# Designing a minibinder against a polyketide cyclase from Chloroflexota

The target is a polyketide cyclase from Chloroflexota, and the binder is a minibinder of 63 residues.

Target: MGTIQEVTLIAGSQDQVWKAVVDYPARTRWWPRVKEARLLDEGPLQVGSRIRLKVDKDQFTSTVVEVHPPERLVLLVKGPGFRVTHSYRLQPTGVKTEVTMSGEYGGLIGSLVVRFMQRSVRRDLTDELAALKGAAEASSAE

Starting design: SEEEEEEEDEEMAEILEDVSPMEVLFYLAAALAGSKLTKKKNKKALRKLVKELKEERERRRRQ

Here is the predicted structure of the unmutated complex.
Amino acid sequence: MGTIQEVTLIAGSQDQVWKAVVDYPARTRWWPRVKEARLLDEGPLQVGSRIRLKVDKDQFTSTVVEVHPPERLVLLVKGPGFRVTHSYRLQPTGVKTEVTMSGEYGGLIGSLVVRFMQRSVRRDLTDELAALKGAAEASSAE
Amino acid sequence: SEEEEEEEDEEMAEILEDVSPMEVLFYLAAALAGSKLTKKKNKKALRKLVKELKEERERRRRQ
Repeated sequence: MGTIQEVTLIAGSQDQVWKAVVDYPARTRWWPRVKEARLLDEGPLQVGSRIRLKVDKDQFTSTVVEVHPPERLVLLVKGPGFRVTHSYRLQPTGVKTEVTMSGEYGGLIGSLVVRFMQRSVRRDLTDELAALKGAAEASSAE
Repeated sequence: SEEEEEEEDEEMAEILEDVSPMEVLFYLAAALAGSKLTKKKNKKALRKLVKELKEERERRRRQ
């Protein structure tokens, strides 16, 4: 199992950034790669909550396996031969928030991604962080 | 040999350079569900599947 992560600073409070992170339907408005983002369960995100996503051409369901507002969210996608967690950790830093976004890849096929595709994974993490930063900072300015 | 393994690893990384990690995960998972890939960790079979994915992507671009 291997972990790849990226970090950015976002101009906004921890609560403001957290709202952007957990508002999955809004992602279709600020991150063009997300074509569909739908909550399959009612209420705020909790362990077991399911999120149906279409990112580029790939459709899948993520399941919340850890959530501690306003600081940590962990999602799981798994299938034959792989397990991927995608996680967020928010830490206040003065008037800003440091966001660490991580991907953990397990199983036979997940290990291949870490071995051969680290650059592509980092690119995806960096791309999401930049989009999140833009969205969260735009909301703060309003 | 270690030298041959390094060349094959570099070739694999080049093949996958412009492919999405999620696309690879789902493509290979589907292949695994239809075969016994995990019982034989065969790098050659994996390379073949990845090249087929790349050819399919190229065929789609030409349409």

Everything here is computed, not measured: the structures are models, and each change in binding reflects how favorably a structure prediction model rated that variant's interface.

## Either side of the first turn

The starting design is the first incumbent. Let's talk about p.Glu17His/p.Val24Pro. Binder Glu17, near the end of helix 1, formed salt bridges with target Arg119 and Arg123, and its backbone hydrogen-bonded to target Ser120. Binder Val24, in helix 2, packed against target Met117. The pair is predicted to hurt binding badly, so the incumbent stayed. The model gave no trustworthy placement for either new side chain. Proline tends to disrupt a helix, which may be part of the reason, but the two changes were never separated.

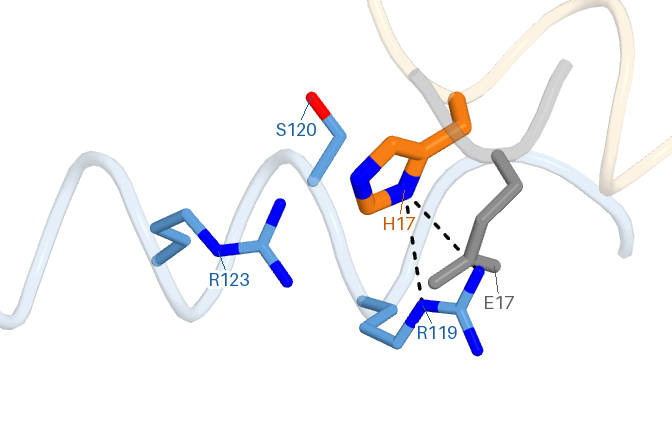
Close-up of p.Glu17His, with target residues Arg119, Ser120 and Arg123. Each close-up shows one of several predicted models, with close polar atoms joined by dashes; some don't hold up in repeat predictions, and the text doesn't count them.

The next variant was p.Leu25Asn/p.Ser35Thr. Binder Leu25 sat in helix 2 among target Phe82, Tyr105, Ile109 and Val113, a greasy set of neighbors. Binder Ser35, in the loop after helix 2, had no steady contact with the target. In this model, the double change appears to leave the binder worse at binding the target, and it was dropped. The new contacts couldn't be read with confidence. Polar asparagine probably suits those hydrophobic neighbors poorly, though Thr35 came along too.

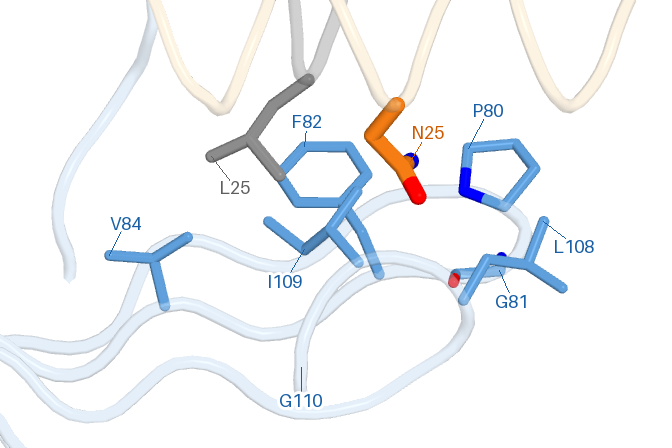
Close-up of p.Leu25Asn, with target residues including Phe82, Val84, Leu108 and Ile109.

In p.Val19Asp, the change fell in the loop between helices 1 and 2, where binder Val19 only grazed target Met117 and Ser120. For this variant, we'd expect binding to be on par with the incumbent's, which was kept. The backbone of Asp19 hydrogen-bonded to target Ser120, and binder Ala33 now rested on target Pro80. Since the old side chain did little, swapping it probably had little to disturb.

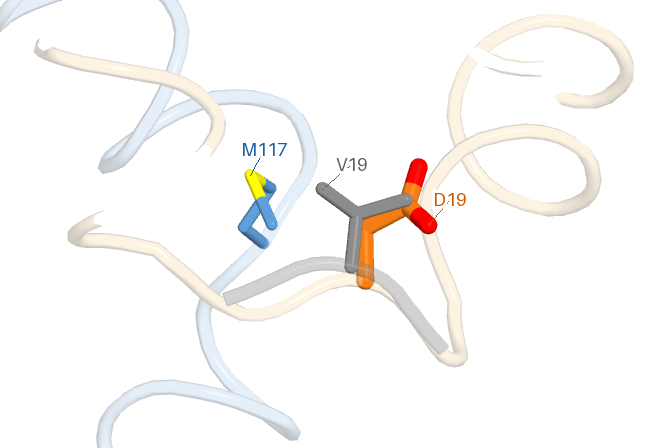
Close-up of p.Val19Asp, with target residue Met117.

## Along helix 1

Let's talk about p.Leu16Lys/p.Thr38Ala. Binder Leu16, in helix 1, packed against target Met117, while binder Thr38, in the loop before helix 3, made only slight contact with target Leu108. Together the changes are predicted to hurt binding, and the incumbent held its place. The variant's interface was too uncertain to read. A charged lysine is a poor match for a methionine, which may explain the loss, but Ala38 can't be ruled out as a contributor.

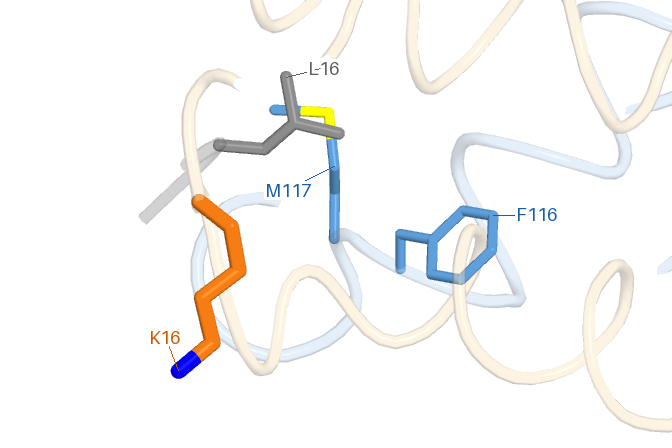
Close-up of p.Leu16Lys, laid onto the earlier design's pose, with target residues Phe116 and Met117.

Nearer the start of helix 1, binder Glu5 formed a salt bridge with target Arg115. The variant p.Glu5Asp kept the negative charge on a shorter side chain. In this model, p.Glu5Asp appears to leave the binder no better or worse at binding the target, so it was not carried forward. Asp5 had no steady contact with the target, perhaps because it is shorter. The lost salt bridge seems to have contributed little.

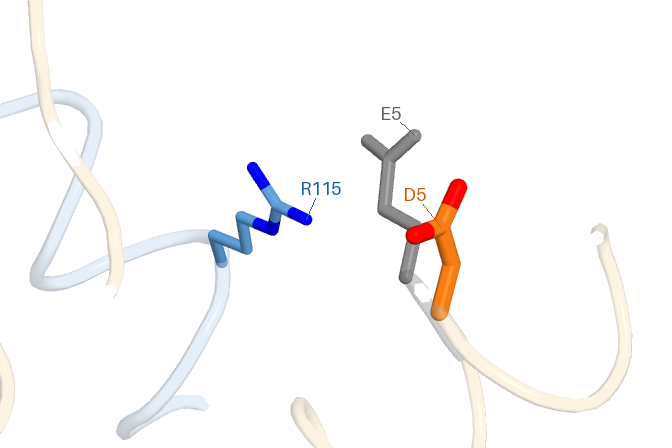
Close-up of p.Glu5Asp, with target residue Arg115.

## The outer stretch of helix 2

For p.Ala30Glu/p.Ser35Val, neither starting residue had a steady contact with the target: binder Ala30 lay in helix 2 and binder Ser35 in the loop that follows. We'd expect this variant's binding to be on par with the incumbent's, which remained in place. Glu30 and Val35 didn't reach the target either, which fits the flat result. Binder Leu32 did lose its packing on target Pro80, without any clear predicted cost.

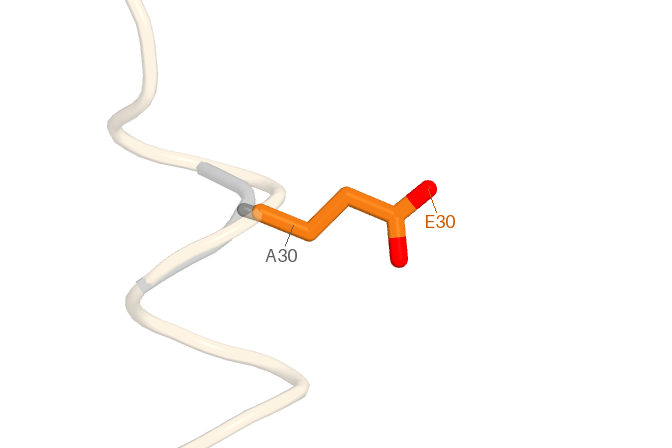
Close-up of p.Ala30Glu, with no target residue near enough to be drawn.

Let's talk about p.Phe26Lys. Binder Phe26, in helix 2, packed against target Phe60 and Phe82, so this change put a charged side chain where an aromatic one had been. It isn't predicted to change binding to the target appreciably, and the incumbent stayed. The Lys26 side chain hydrogen-bonded to the backbone of target Gln59, while the backbone bond from binder Glu17 to target Ser120 disappeared. The new polar contact may have made up for the lost aromatic packing.

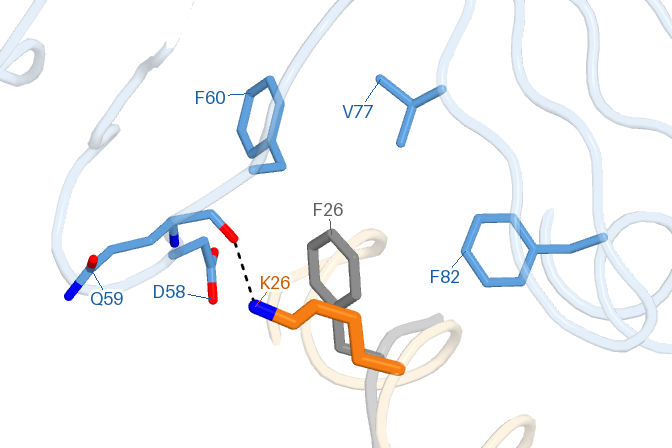
Close-up of p.Phe26Lys, with target residues including Gln59, Phe60 and Phe82.

## The middle of helix 1 and its neighbors

The variant p.Ala13Pro altered helix 1 where binder Ala13 lightly touched target Phe116. In this model, p.Ala13Pro appears to leave the binder worse at binding the target, and it was set aside. No reliable contacts could be assigned to Pro13. The likeliest problem is the helix itself, since proline fits poorly in the middle of one.

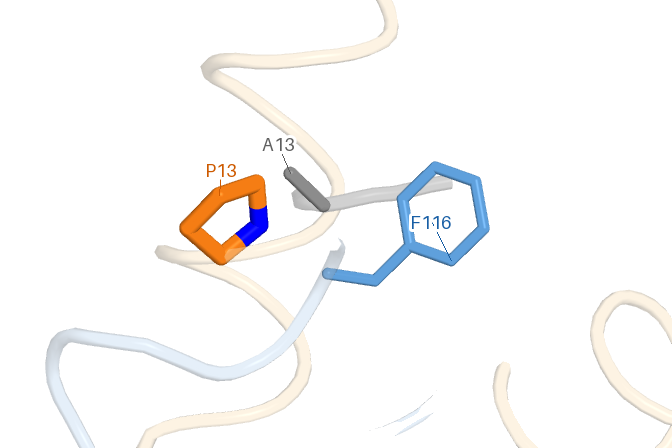
Close-up of p.Ala13Pro, with target residue Phe116.

Binder Leu16 came up again in p.Leu16Tyr, this time with an aromatic replacement facing target Met117. For this variant, we'd expect binding to be weaker than the incumbent's, so Leu16 was retained. The model was unsure where Tyr16 would sit. Tyrosine is bulkier than leucine and carries a polar hydroxyl, and either feature may be unwelcome here.

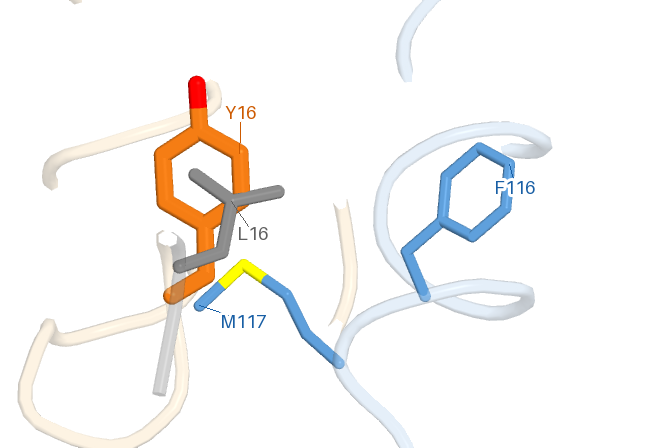
Close-up of p.Leu16Tyr, with target residues Phe116 and Met117.

Let's talk about p.Leu28Arg/p.Lys43Met. Binder Leu28, in helix 2, packed on target Ile109. Binder Lys43, in helix 3, sat near target Arg115, positive charge facing positive charge. The combination is predicted to hurt binding, and the incumbent was kept. Neither new side chain had a dependable placement. Arginine's charge is a plausible mismatch for isoleucine, but the variant doesn't show how much either change mattered.

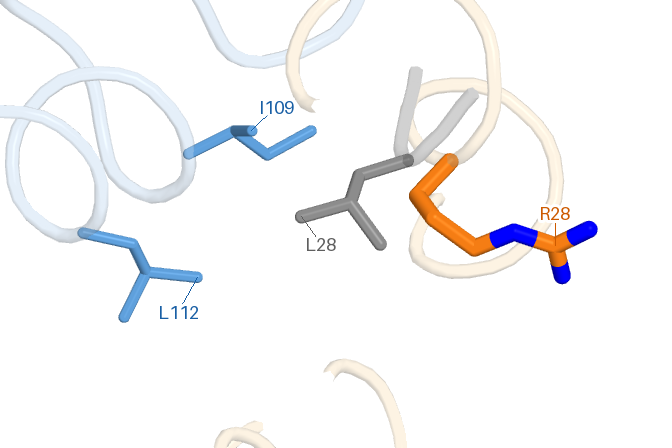
Close-up of p.Leu28Arg, with target residues Ile109 and Leu112.

A further change at the Met117 contact was p.Leu16Pro, again replacing the helix 1 leucine. In this model, p.Leu16Pro appears to leave the binder worse at binding the target, so the incumbent didn't change. Its contacts were not resolved with confidence. Proline would remove the leucine side chain and probably strain the helix as well.

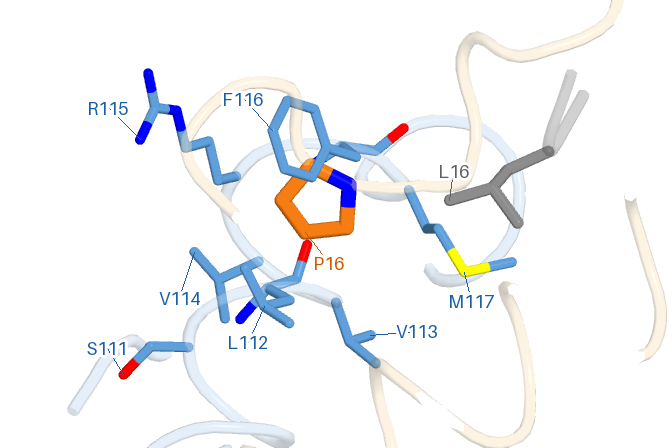
Close-up of p.Leu16Pro, laid onto the earlier design's pose, with target residues including Phe116 and Met117.

## Around the target's arginines

The variant p.Ala13Arg/p.Phe26Gln placed a long, charged side chain at position 13, where binder Ala13 had lightly touched target Phe116. It also put a polar one at position 26, where binder Phe26 had packed on target Phe60 and Phe82. We'd expect binding to be stronger than the incumbent's, and this variant became the new incumbent. Arg13 packed on Phe116 and its side chain hydrogen-bonded to the backbone of target Arg115; Gln26 did the same to the backbone of target Gln59. The added polar contacts may help, but the gain belongs to the pair.

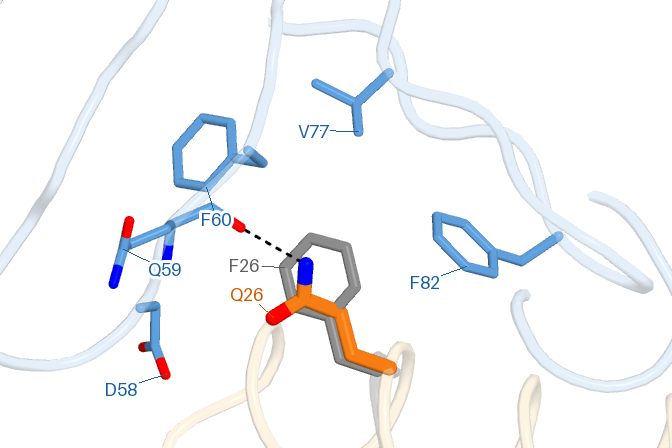
Close-up of p.Phe26Gln, with target residues including Gln59, Phe60 and Phe82.

Let's talk about p.Glu17Leu, made on top of Arg13 and Gln26. Binder Glu17 still had its salt bridges with target Arg119 and Arg123, and its backbone now hydrogen-bonded to Arg123. The change is predicted to help binding by a large margin, and Leu17 was carried forward. Leu17 packed on Arg119 and kept the backbone bond to Arg123. Elsewhere, the Leu16 backbone bonded to target Ser120, Leu37 packed on target Leu108 and Lys43 on target Phe116, while Leu32 lost target Pro80. Leucine may gain by packing without the cost of drawing a charged group away from water.

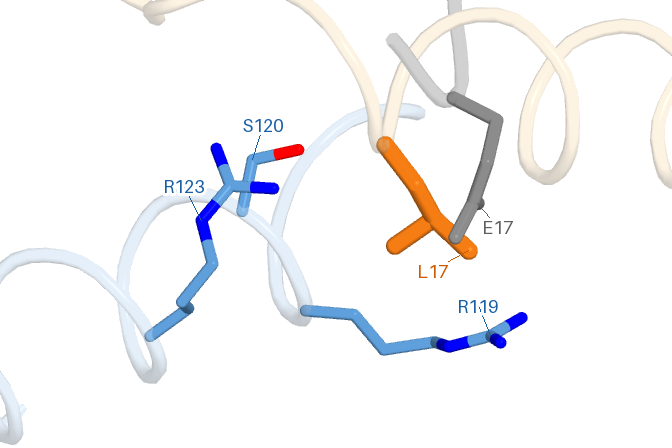
Close-up of p.Glu17Leu, with target residues Arg119, Ser120 and Arg123.

In p.Arg13Ser/p.Leu37Lys, the first change shortened the side chain that packed on target Phe116 and bonded to the backbone of Arg115. The second put a charge in the loop before helix 3, where binder Leu37 packed on target Leu108 and Ile109. In this model, the variant appears to leave the binder worse at binding the target, and the incumbent stood. Ser13 bonded to the backbone of Phe116 but no longer packed there. Lys37 touched target Pro80, Gly81 and Ile109, and the Leu16 backbone bond to Ser120 was lost. Less hydrophobic packing may be to blame, though the changes weren't tested apart.

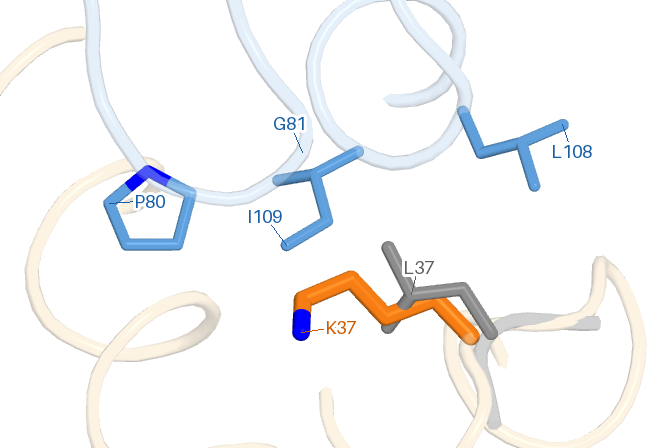
Close-up of p.Leu37Lys, with target residues Pro80, Gly81, Leu108 and Ile109.

## The helix 2 core and the Asp9 contact

The variant p.Leu25Met exchanged one hydrophobic side chain for another at the contact with target Phe82, Tyr105, Ile109 and Val113. We'd expect its binding to be on par with the incumbent's, so Leu25 stayed. Met25 kept all four contacts and added target Val84. Binder Pro21 gained Val113, while Leu32 lost Ile109 and Leu37 lost Leu108. Similar size and greasiness probably make this an easy exchange.

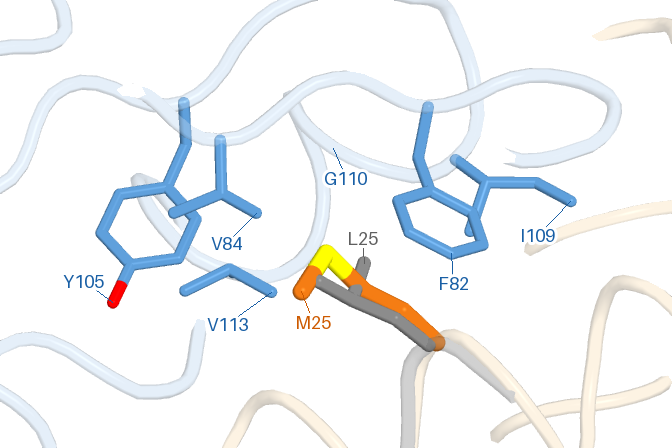
Close-up of p.Leu25Met, with target residues including Phe82, Val84, Tyr105 and Ile109.

Let's talk about p.Asp9Asn. Binder Asp9, in helix 1, paired with target Arg115 in a salt bridge and packed on target Phe116. The change isn't predicted to make binding noticeably better or worse, and it was not adopted. Asn9 lost the salt bridge along with its charge but still packed on Phe116. That remaining contact may be what matters more here.

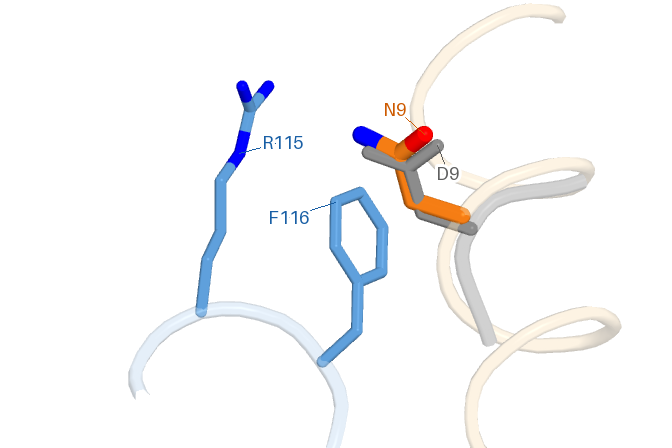
Close-up of p.Asp9Asn, with target residues Arg115 and Phe116.

The variant p.Leu25Tyr/p.Leu32Phe put two aromatic side chains into helix 2. Binder Leu25 held its four hydrophobic contacts, and binder Leu32 packed on target Ile109. In this model, the double change appears to leave the binder far worse at binding the target, and the incumbent remained. Tyr25 touched target Gly79, Pro80, Phe82 and Ile109 but lost Tyr105 and Val113, and Phe32 had no steady contact. Backbone and side-chain hydrogen bonds from Leu16 and Gln26 also vanished. Bulk is a likely culprit, though not one that can be pinned to either residue.

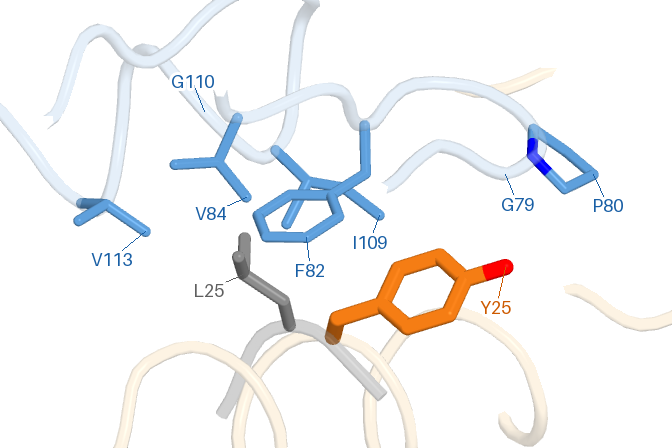
Close-up of p.Leu25Tyr, with target residues including Pro80, Phe82, Ile109 and Val113.

In p.Leu28Ile, binder Leu28, which packed on target Ile109, gave way to a side chain of the same size but a different shape. For this variant, we'd expect binding to be on par with the incumbent's, and Leu28 was kept. Ile28 still packed on Ile109. Other contacts shifted: Asp18 formed a salt bridge with target Arg123, while Leu32 and Leu37 lost their packing on Ile109 and Leu108. Keeping the hydrophobic contact probably explains the near-tie.

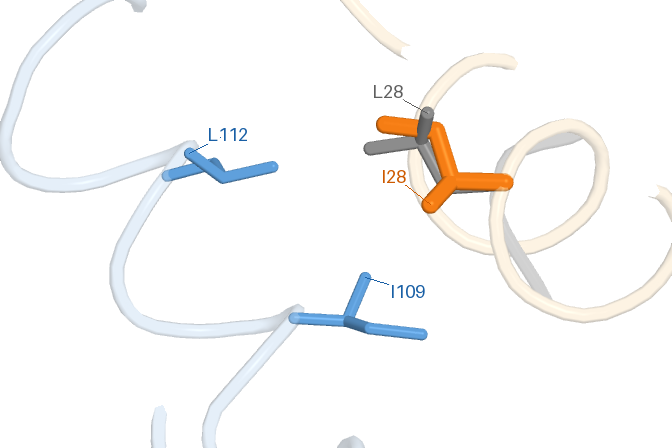
Close-up of p.Leu28Ile, with target residues Ile109 and Leu112.

The best design overall is therefore the starting sequence with p.Ala13Arg/p.Glu17Leu/p.Phe26Gln, and its predicted binding is far stronger than the starting design's.

Final design: SEEEEEEEDEEMREILLDVSPMEVLQYLAAALAGSKLTKKKNKKALRKLVKELKEERERRRRQ

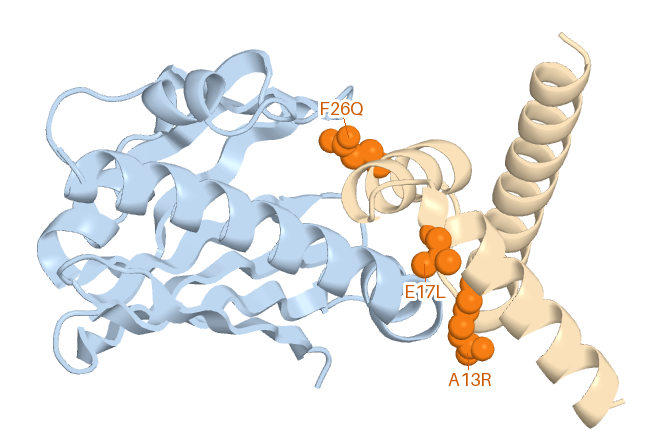
The whole final complex, with the target in pale blue, the binder in pale orange and the side chains that differ from the start as orange spheres.

## What this target wants from a binder

The predictions favor a hydrophobic core on the binder, facing the target's own greasy residues. At position 16, against target Met117, leucine is the safe choice: tyrosine and proline each fared worse alone, and lysine did so alongside another change. At position 25, among Phe82, Tyr105, Ile109 and Val113, leucine and methionine look interchangeable. Asparagine and tyrosine appeared only in losing pairs, so they are suspects. Position 28, against Ile109, accepts leucine or isoleucine; arginine is doubtful for the same reason.

Position 17 has the clearest lesson. Beside target Arg119 and Arg123, the predictions favor leucine over glutamate by a wide margin, even though glutamate made salt bridges. An opposite charge isn't automatically the best answer to an arginine. At positions 5 and 9, too, losing a salt bridge with Arg115 cost little in the model.

Position 13 seems to want a long side chain that can both pack on Phe116 and reach a backbone, as arginine does, but its gain came with Gln26 and its removal came with Lys37. Proline there is best avoided. Position 26 is more forgiving: lysine matched phenylalanine, and glutamine joined a winning pair, each bonding to the backbone of Gln59.

Leucine at position 37 is worth keeping for now, since lysine was tried only in a losing pair. Position 19 tolerated a swap, as did 30 and 35 when changed together, so the model offers little reason to spend effort there.